# An antibody meets a bacterial OmpA-like domain

The starting design is an antibody Fv that sits across the strands and loops of a bacterial OmpA-like domain-containing protein.

Target: MVIKEKIPEANIVLAGHTDSSGTEKYNDNLSLLRAKAVESYLKDKRGMPPDRIIVKGYGENAPIATNETKEGQARNRRVELLAAGKEGPAERLTP

Starting design: VH: QVQLVQSGAELKKPGSSVKVSCKASGYTITAFNVNWVKQAPGQGLEWIGRILPLKGRTHYNQDFKDKATLTVDKSTNTAYMELSSLRSEDTAVYYCARAGNLYLVDWGQGTLVTVSS VL: DIQMTQSPSTLSASVGDRVTITCKASENLLYNLSWYQQKPGKAPKLLIYGVSNLQTGVPSRFSGSGSGTDFTLTISSLQPDDFATYYCGQADNYPDTFGQGTKVEVK

Folding the sequences together gives this model.
């Protein structure tokens, strides 16, 4: 995981995503759990304040690649780390 | 080049239905969500819903749940929106748009549907 | 449903002006706030996604900022091509919603 140390005062959004395998309900939960795992890593290993991290699961609803190939599915299985309300790169995270 | 080409303008009577097509080129329509947006004359944008074409799952704005039906034909690479029980307030330009993530990246040119007696 | 309220509804400006348009959400948003530009008779065009990220091909004079409920689109030096209507849109909470639009017109 890569977090840019130059954005210390911005809220961090962790957006979890899945591919389209499984049910929508299963993927909604999985995407949230995936984002929470990254949150726990940030809190435990990197000392991030808990009140600056916001997690959300998007399930299978926001694909960035086709779900028709294993390569596209792998790209969709992701956690995005975003600095809310600031200019900054969105980074793809794979726990 | 991603391109969405919509069917032509429609003049309809109240109580009838219309089916607007949105043909995709430059990508396979099952790869990304297709969204539909209404713009009444002189008005802003109103989200109708989206279809996740691989499974055909749909999400509708509650205001359009009994008005619009979204489908995809994979064999022709085309998305469709059917509007039923047309009324004068359904007169609008209707857009289809491809989402990347949840953002509407590529838009069709719009289809004017006019409902008059 | 999240209401998106833009200010102003209409803005008169001259080429070279700094233009600021605001968008207020009725509930906190996380990051799925976008800005669209629309010219008469044309489809909307994505300018900004994720609050502050420029879409490919959009001039660097456009910028987005904000958090929570308050968001801003800024045009640092208005150009003739920028006279248009601007919409904010959110996709953080179903159903997706748009602001009512801000028309930027010649002073």
């Amino acid at each position: 995981m890569v977090i840019k140390e130059k954005i210390p005062e911005a809220n961090i959004v962790l957006a979890g995503h899945t591919d389209s395998s499984g049910t929508e309900k299963y993927n909604d939960n999985l995407s949230l759990l995936r984002a929470k795992a990254v949150e726990s890593y940030l809190k435990d290993k990197r000392g991030m304040p808990p009140d600056r991290i916001i997690v959300k699961g998007y399930g299978e609803n926001a694909p960035i690649a086709t779900n028709e190939t294993k390569e596209g599915q792998a790209r969709n299985r992701r956690v995005e780390l975003l600095a809310a309300g600031k200019e900054g790169p969105a980074e793809r995270l794979t726990p | 080049q991603v391109q969405l080409v919509q069917s032509g303008a429609e003049l309809k009577k109240p109580g009838s239905s219309v089916k607007v097509s949105c043909k995709a080129s430059g990508y396979t329509i099952t790869a990304f969500n297709v969204n539909w947006v209404k713009q009444a004359p002189g008005q802003g944008l109103e989200w109708i819903g989206r279809i996740l074409p691989l499974k055909g799952r749909t999400h509708y704005n509650q205001d359009f749940k009994d008005k619009a039906t979204l489908t995809v034909d994979k064999s022709t690479n085309t998305a469709y929106m059917e509007l039923s029980s047309l009324r004068s307030e359904d007169t609008a330009v209707y857009y289809c748009a491809r989402a990347g993530n949840l953002y509407l990246v590529d838009w069709g040119q719009g289809t004017l549907v006019t409902v008059s007696s | 449903d999240i209401q998106m309220t833009q200010s102003p509804s209409t803005l008169s400006a001259s080429v070279g002006d700094r233009v600021t348009i605001t968008c207020k959400a009725s509930e906190n948003l996380l990051y799925n706030l976008s800005w669209y530009q629309q010219k008469p008779g044309k489809a909307p065009k994505l300018l900004i996604y994720g609050v502050s990220n420029l879409q490919t091909g959009v001039p660097s004079r456009f910028s987005g900022s904000g958090s929570g409920t308050d968001f801003t689109l800024t045009i640092s030096s208005l150009q003739p091509d920028d006279f248009a209507t601007y919409y904010c849109g959110q996709a953080d909470n179903y159903p997706d919603t748009f602001g009512q639009g801000t028309k930027v017109e010649v002073k």

Binder residues are marked HC (heavy chain) or LC (light chain), and unmarked residues belong to the target. Numbering is sequential along each chain. All structures and binding outcomes here are computed, not measured.

The HC follows the loop from Glu60 to Glu68 and reaches Glu24 on a helix. The LC lies against the strands, around Val13, Ile54 and Lys56, and both chains touch Tyr58. Each variant is compared with the current lead, initially this design.

## Around Lys56 and the strands

What happens with HC Asn33 to Phe and LC Asp92 to Glu?

Result: The modelled interface improves, making this the current lead. In CDR-H1, HC Phe33 trades a hydrogen bond to the Asn61 backbone for packing against Asn61 and Pro63. In CDR-L3, the longer LC Glu92 keeps its hydrogen bonds to Lys56 and Tyr58 and adds a salt bridge with Lys56. Either substitution could be responsible.

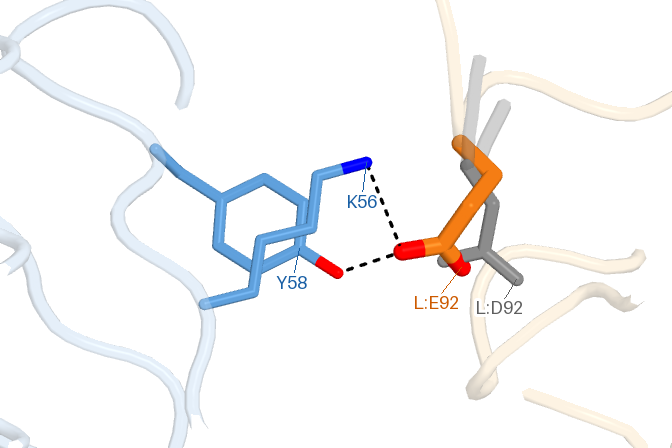
LC Asp92 to Glu beside Lys56 and Tyr58, with the old side chain gray, the new one orange and target residues blue. These views use one predicted model apiece and draw its polar contacts as dashes; a bond that most other predictions lack is treated as absent in the text.

How does LC Leu30 to Lys fare?

Result: The modelled interface deteriorates sharply, and no reliable pose emerges. LC Leu30, in CDR-L1, rests on Val13, Ile54 and Lys56. A positive charge probably suits neither the greasy patch nor the neighbouring lysine.

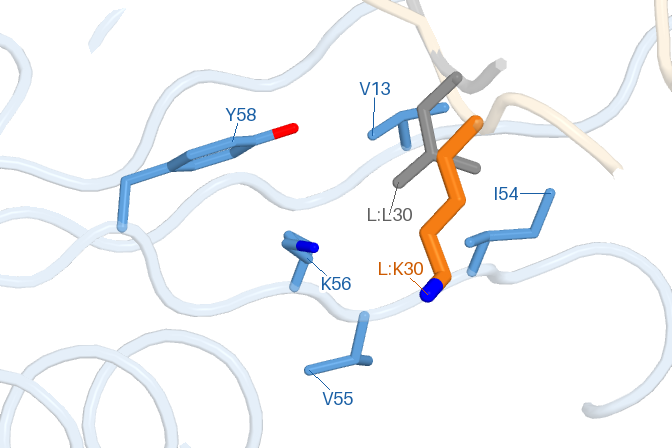
LC Leu30 to Lys near Val13, Ile54 and Lys56.

What about HC Gly100 to Ala with LC Tyr31 to Trp?

Result: The modelled interface holds about level, so the lead stays. HC position 100, in CDR-H3, only grazes Pro63 either way. LC Trp31 keeps Leu82 but loses the tyrosine's contacts with Val13, Ala15 and Tyr58 and its hydrogen bond to Glu80. The contacts do not explain why this costs so little.

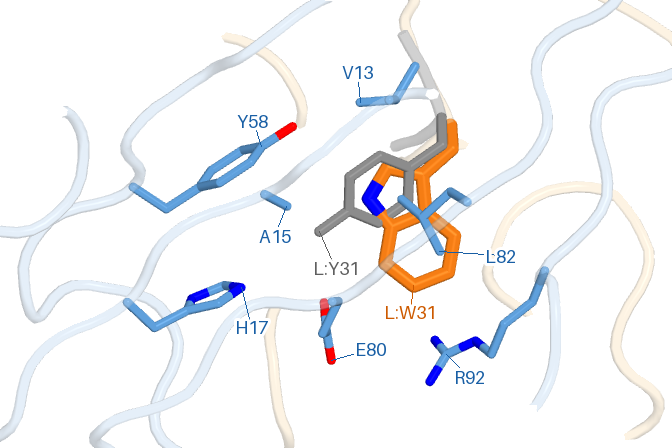
LC Tyr31 to Trp among Val13, Ala15, Tyr58, Glu80 and Leu82.

## The loop around Pro63

What does HC Phe32 to Met do?

Result: The modelled interface barely changes, and the lead keeps HC Phe32. The ring covers Pro63, Ile64 and Ala65, while methionine reaches the last two. A flexible hydrophobic side chain apparently suffices.

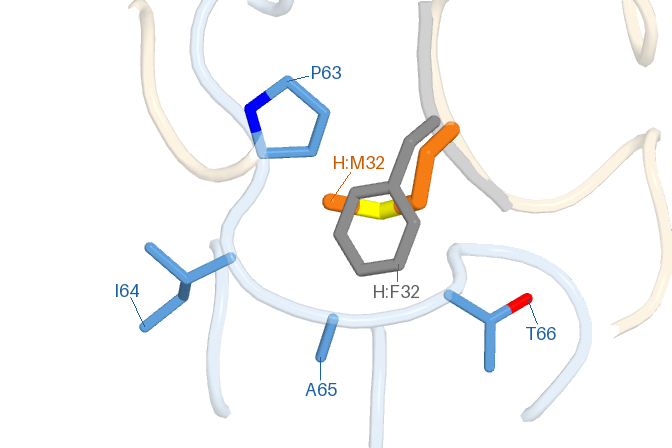
HC Phe32 to Met beside Pro63, Ile64 and Ala65.

And HC Phe32 to Ile together with HC Leu102 to Asn?

Result: The modelled interface deteriorates severely, leaving no dependable pose. Branched isoleucine may fit the loop poorly, or polar asparagine may fail to replace HC Leu102 against Tyr58 and Ala62. The pair cannot tell us which.

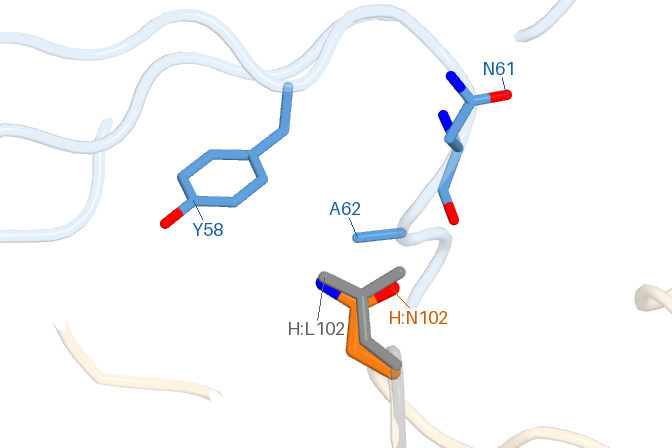
HC Leu102 to Asn near Tyr58 and Ala62.

What follows from HC Asn101 to Ser?

Result: The modelled interface improves, and serine is carried forward. It keeps the backbone-to-backbone hydrogen bond with Pro63 but gives up asparagine's contact with Ile64 and hydrogen bond to Glu80. Those losses do not explain a gain, though a smaller residue may sit more easily here.

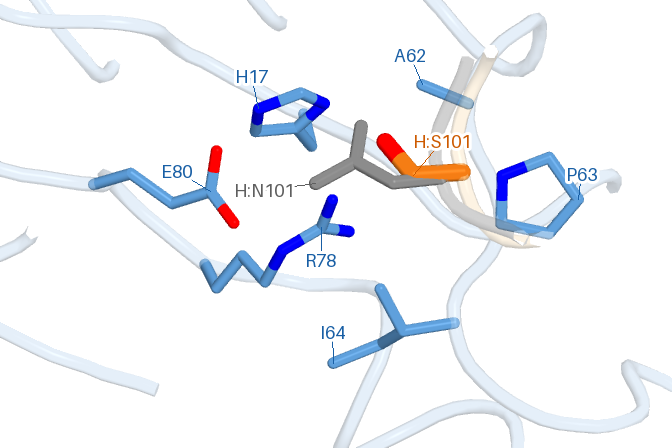
HC Asn101 to Ser near Pro63, Ile64 and Glu80.

How do HC Ser101 to Phe and LC Asn93 to Lys work together?

Result: A steep deterioration leaves the modelled interface without a trustworthy pose. A ring could crowd the spot where HC Ser101 bonds to Pro63. LC Asn93 hydrogen-bonds to Lys56, which a second lysine might repel.

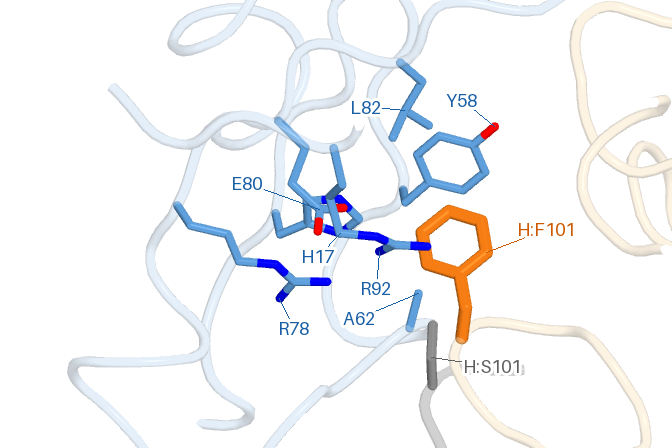
HC Ser101 to Phe near His17, Ala62, Arg78 and Glu80.

## Between the Ile64 loop and the Lys56 strand

What comes of HC Phe32 to Tyr with LC Asn93 to Gln?

Result: The modelled interface deteriorates. HC Tyr32 preserves the ring's packing and adds a hydrogen bond to the Ile64 backbone, but LC Gln93 loses its hold on Lys56. That lost bond is a plausible cause, although it is not isolated.

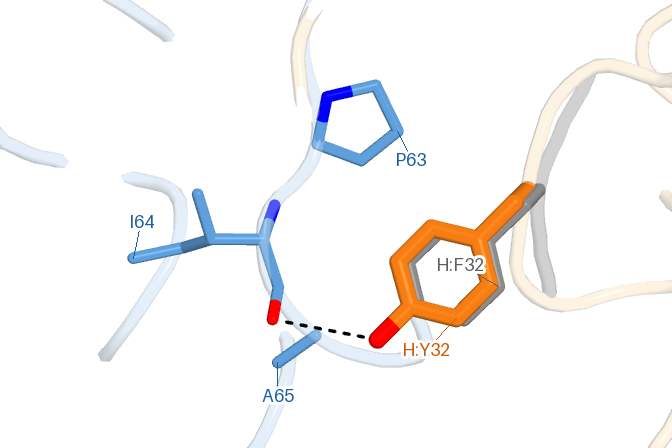
HC Phe32 to Tyr beside Pro63, Ile64 and Ala65.

What is the effect of LC Glu92 to Trp?

Result: On its own, it makes the modelled interface deteriorate drastically, with no credible pose. Tryptophan cannot form glutamate's salt bridge with Lys56, and its bulk may also crowd Tyr58.

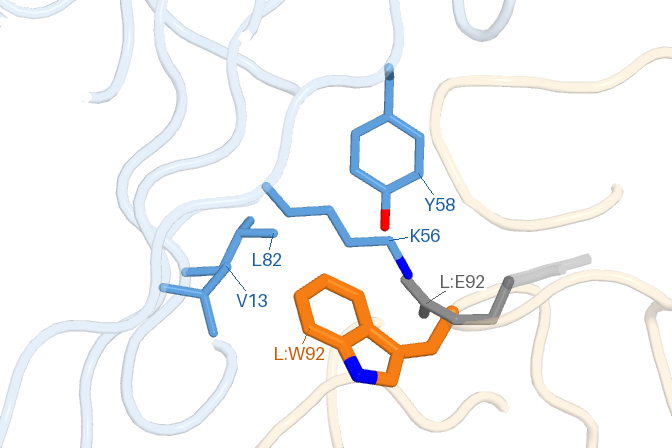
LC Glu92 to Trp near Lys56 and Tyr58.

Where do HC Phe33 to Gln and HC Ser101 to Thr take the design?

Result: The modelled interface is essentially unchanged, so neither is kept. HC Gln33 swaps ring packing for a hydrogen bond to the Asn61 backbone. HC Thr101 leans on Ala62 instead of bonding to Pro63, and HC Lys55 loses its salt bridge with Glu60. The loop seems to accept either arrangement.

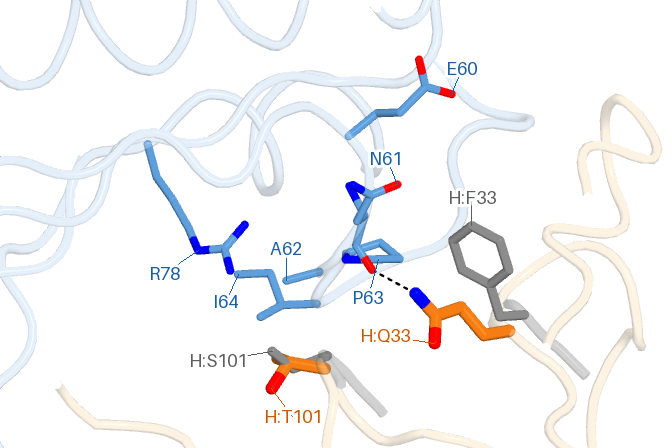
HC Ser101 to Thr and HC Phe33 to Gln along Asn61, Ala62 and Pro63.

What about HC Ser101 to Ile with LC Val51 to Leu?

Result: The modelled interface deteriorates heavily, and the pose becomes uncertain. LC Val51, in CDR-L2, has no stable target contact, so suspicion falls on the larger residue at HC 101, beside Pro63. An indirect effect of LC Leu51 remains possible.

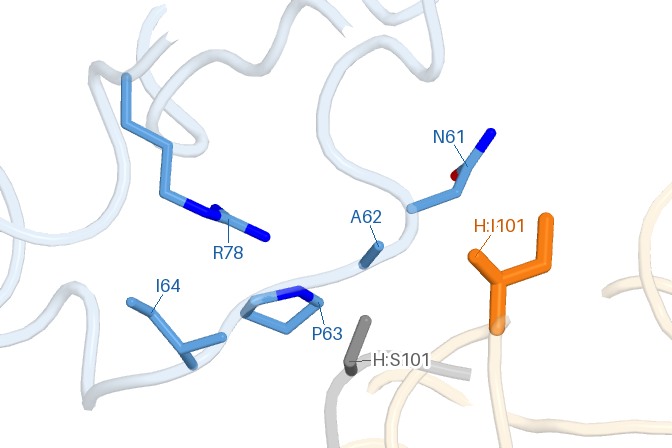
HC Ser101 to Ile, laid onto the earlier design's pose, near Ala62, Pro63 and Arg78.

How does HC Phe32 to Asn fare alongside LC Leu30 to Val?

Result: This pair makes the modelled interface deteriorate. LC Val30 still meets Val13, Ile54 and Lys56, whereas HC Asn32 merely brushes Pro63. Losing hydrophobic cover over Ile64 and Ala65 is the likelier cause.

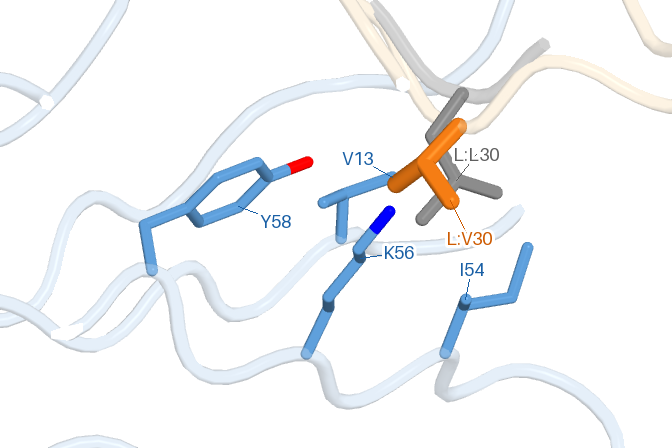
LC Leu30 to Val against Val13, Ile54 and Lys56.

What happens with LC Glu92 to Phe?

Result: Deterioration of the modelled interface is severe, and no convincing pose is found. Like tryptophan, phenylalanine replaces the acid facing Lys56 and Tyr58 with a ring, suggesting that this site needs charge, modest size or both.

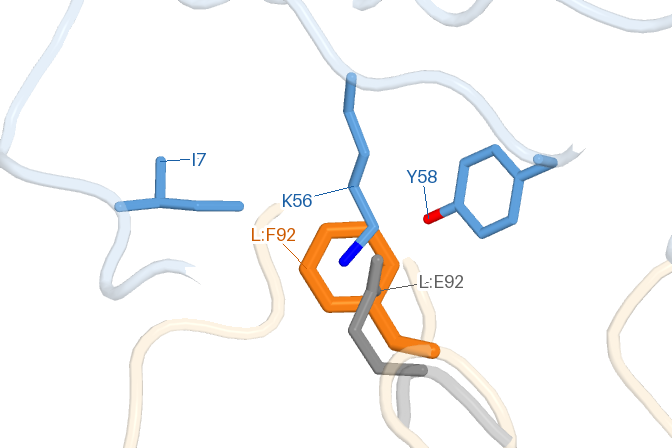
LC Glu92 to Phe near Lys56 and Tyr58.

And HC Phe32 to Arg with LC Leu30 to Tyr?

Result: The modelled interface deteriorates. HC Arg32 touches Ile64 and bonds to its backbone but loses Pro63 and Ala65. LC Tyr30 keeps leucine's partners, and LC Tyr31 gains new ones. However, hydrogen bonds from HC Ser101 to Pro63 and from LC Glu92 and LC Asn93 to Lys56 disappear, suggesting that the binder shifts.

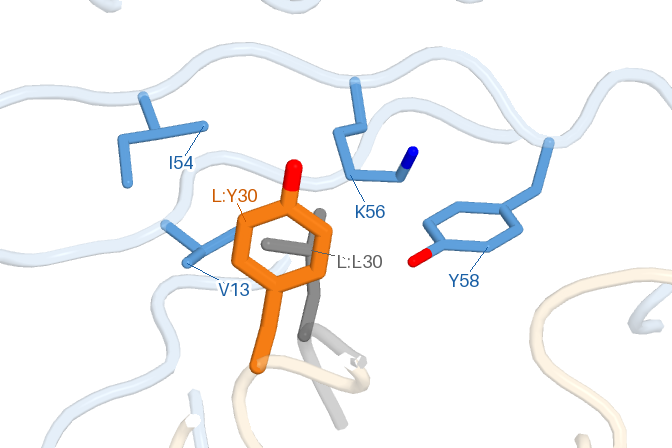
LC Leu30 to Tyr against Val13, Ile54 and Lys56.

## From Tyr58 to Asn67

What do HC Phe33 to Leu and HC Gly100 to Val bring?

Result: The modelled interface improves, and both enter the current lead. HC Leu33 keeps Pro63 but lets go of Asn61, while HC Val100 lightly touches Ile64 as well as Pro63. In CDR-H2, HC Leu52 and HC Lys55 settle against Glu60, and HC Arg57 hydrogen-bonds to Asn61. The gain may come from this resettling.

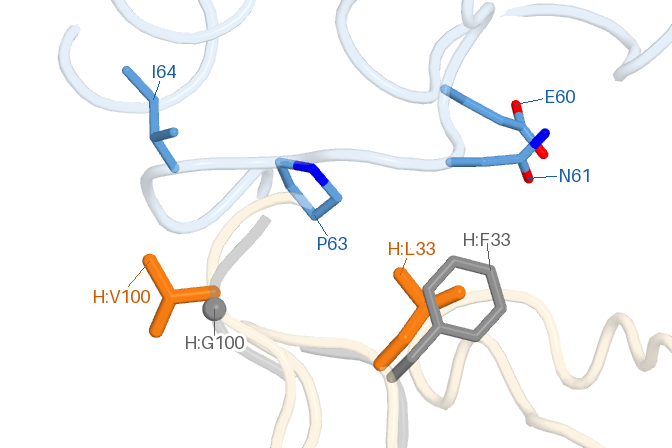
HC Phe33 to Leu and HC Gly100 to Val near Asn61, Pro63 and Ile64.

What about HC Leu33 to Phe with HC Leu52 to Tyr?

Result: The modelled interface improves, and this variant takes the lead. The restored HC Phe33 covers Asn61 and Pro63 again. HC Tyr52 exchanges leucine's contact with Glu60 for a hydrogen bond to Asn67, plausibly thanks to its reach and hydroxyl. Their contributions cannot be separated.

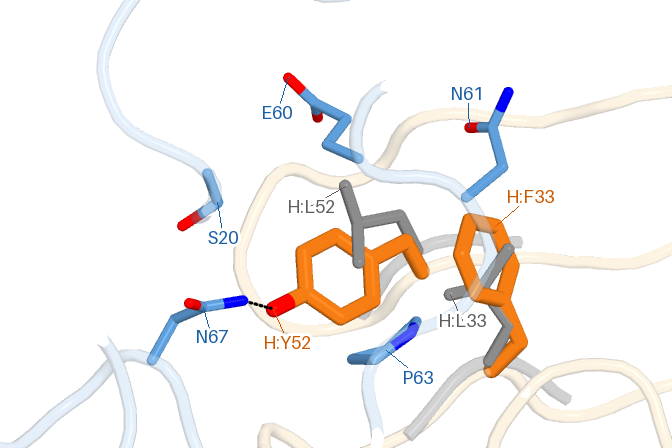
HC Leu33 to Phe and HC Leu52 to Tyr near Asn61, Pro63 and Asn67.

How does LC Asn32 to Asp fare?

Result: The modelled interface deteriorates, so LC Asn32 stays. Aspartate keeps the hydrogen bond to Tyr58 and also presses against it, but LC Tyr31 loses Ala15, Tyr58 and its bond to Glu80. The added charge may unsettle its neighbour.

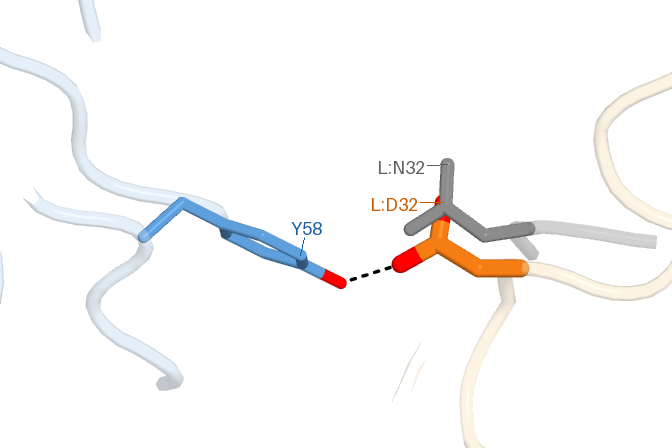
LC Asn32 to Asp beside Tyr58.

## What this target wants

The best design carries HC Asn33 to Phe, HC Leu52 to Tyr, HC Gly100 to Val, HC Asn101 to Ser and LC Asp92 to Glu. Its modelled interface is confidently placed and greatly improved over the start.

Final design: VH: QVQLVQSGAELKKPGSSVKVSCKASGYTITAFFVNWVKQAPGQGLEWIGRIYPLKGRTHYNQDFKDKATLTVDKSTNTAYMELSSLRSEDTAVYYCARAVSLYLVDWGQGTLVTVSS VL: DIQMTQSPSTLSASVGDRVTITCKASENLLYNLSWYQQKPGKAPKLLIYGVSNLQTGVPSRFSGSGSGTDFTLTISSLQPDDFATYYCGQAENYPDTFGQGTKVEVK

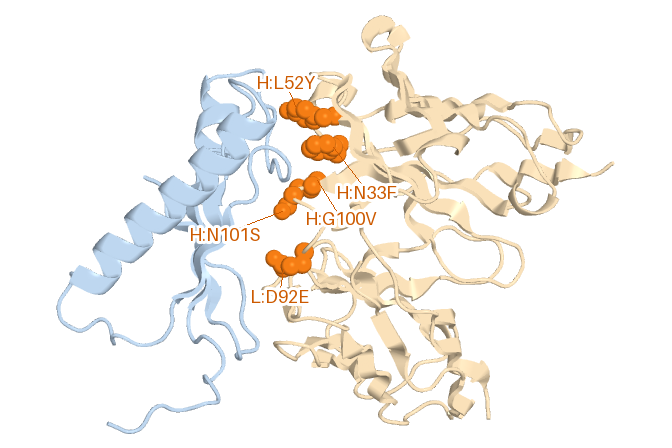
The final complex, with the target pale blue, the binder pale orange and side chains that differ from the start as orange spheres.

On the strands, the predictions favor a hydrophobic residue at LC 30 over Val13 and Ile54, glutamate at LC 92 facing Lys56, and neutral asparagine at LC 32 bonding to Tyr58. The best design also retains LC Tyr31 near Glu80 and LC Asn93 beside Lys56.

Along the loop, they favor phenylalanine or methionine at HC 32 and a small polar residue at HC 101. HC Phe33, HC Tyr52 and HC Val100 do well in combination, while HC Leu102 covers Tyr58 and Ala62. HC Lys55 and HC Arg57, never varied, supply positive charge to Glu60 and Glu24.

The predictions most clearly disfavor lysine at LC 30, aromatic rings at LC 92 and aspartate at LC 32. Bulky residues at HC 101 and polar ones at HC 32 also look unfavorable, though that evidence comes only from paired substitutions.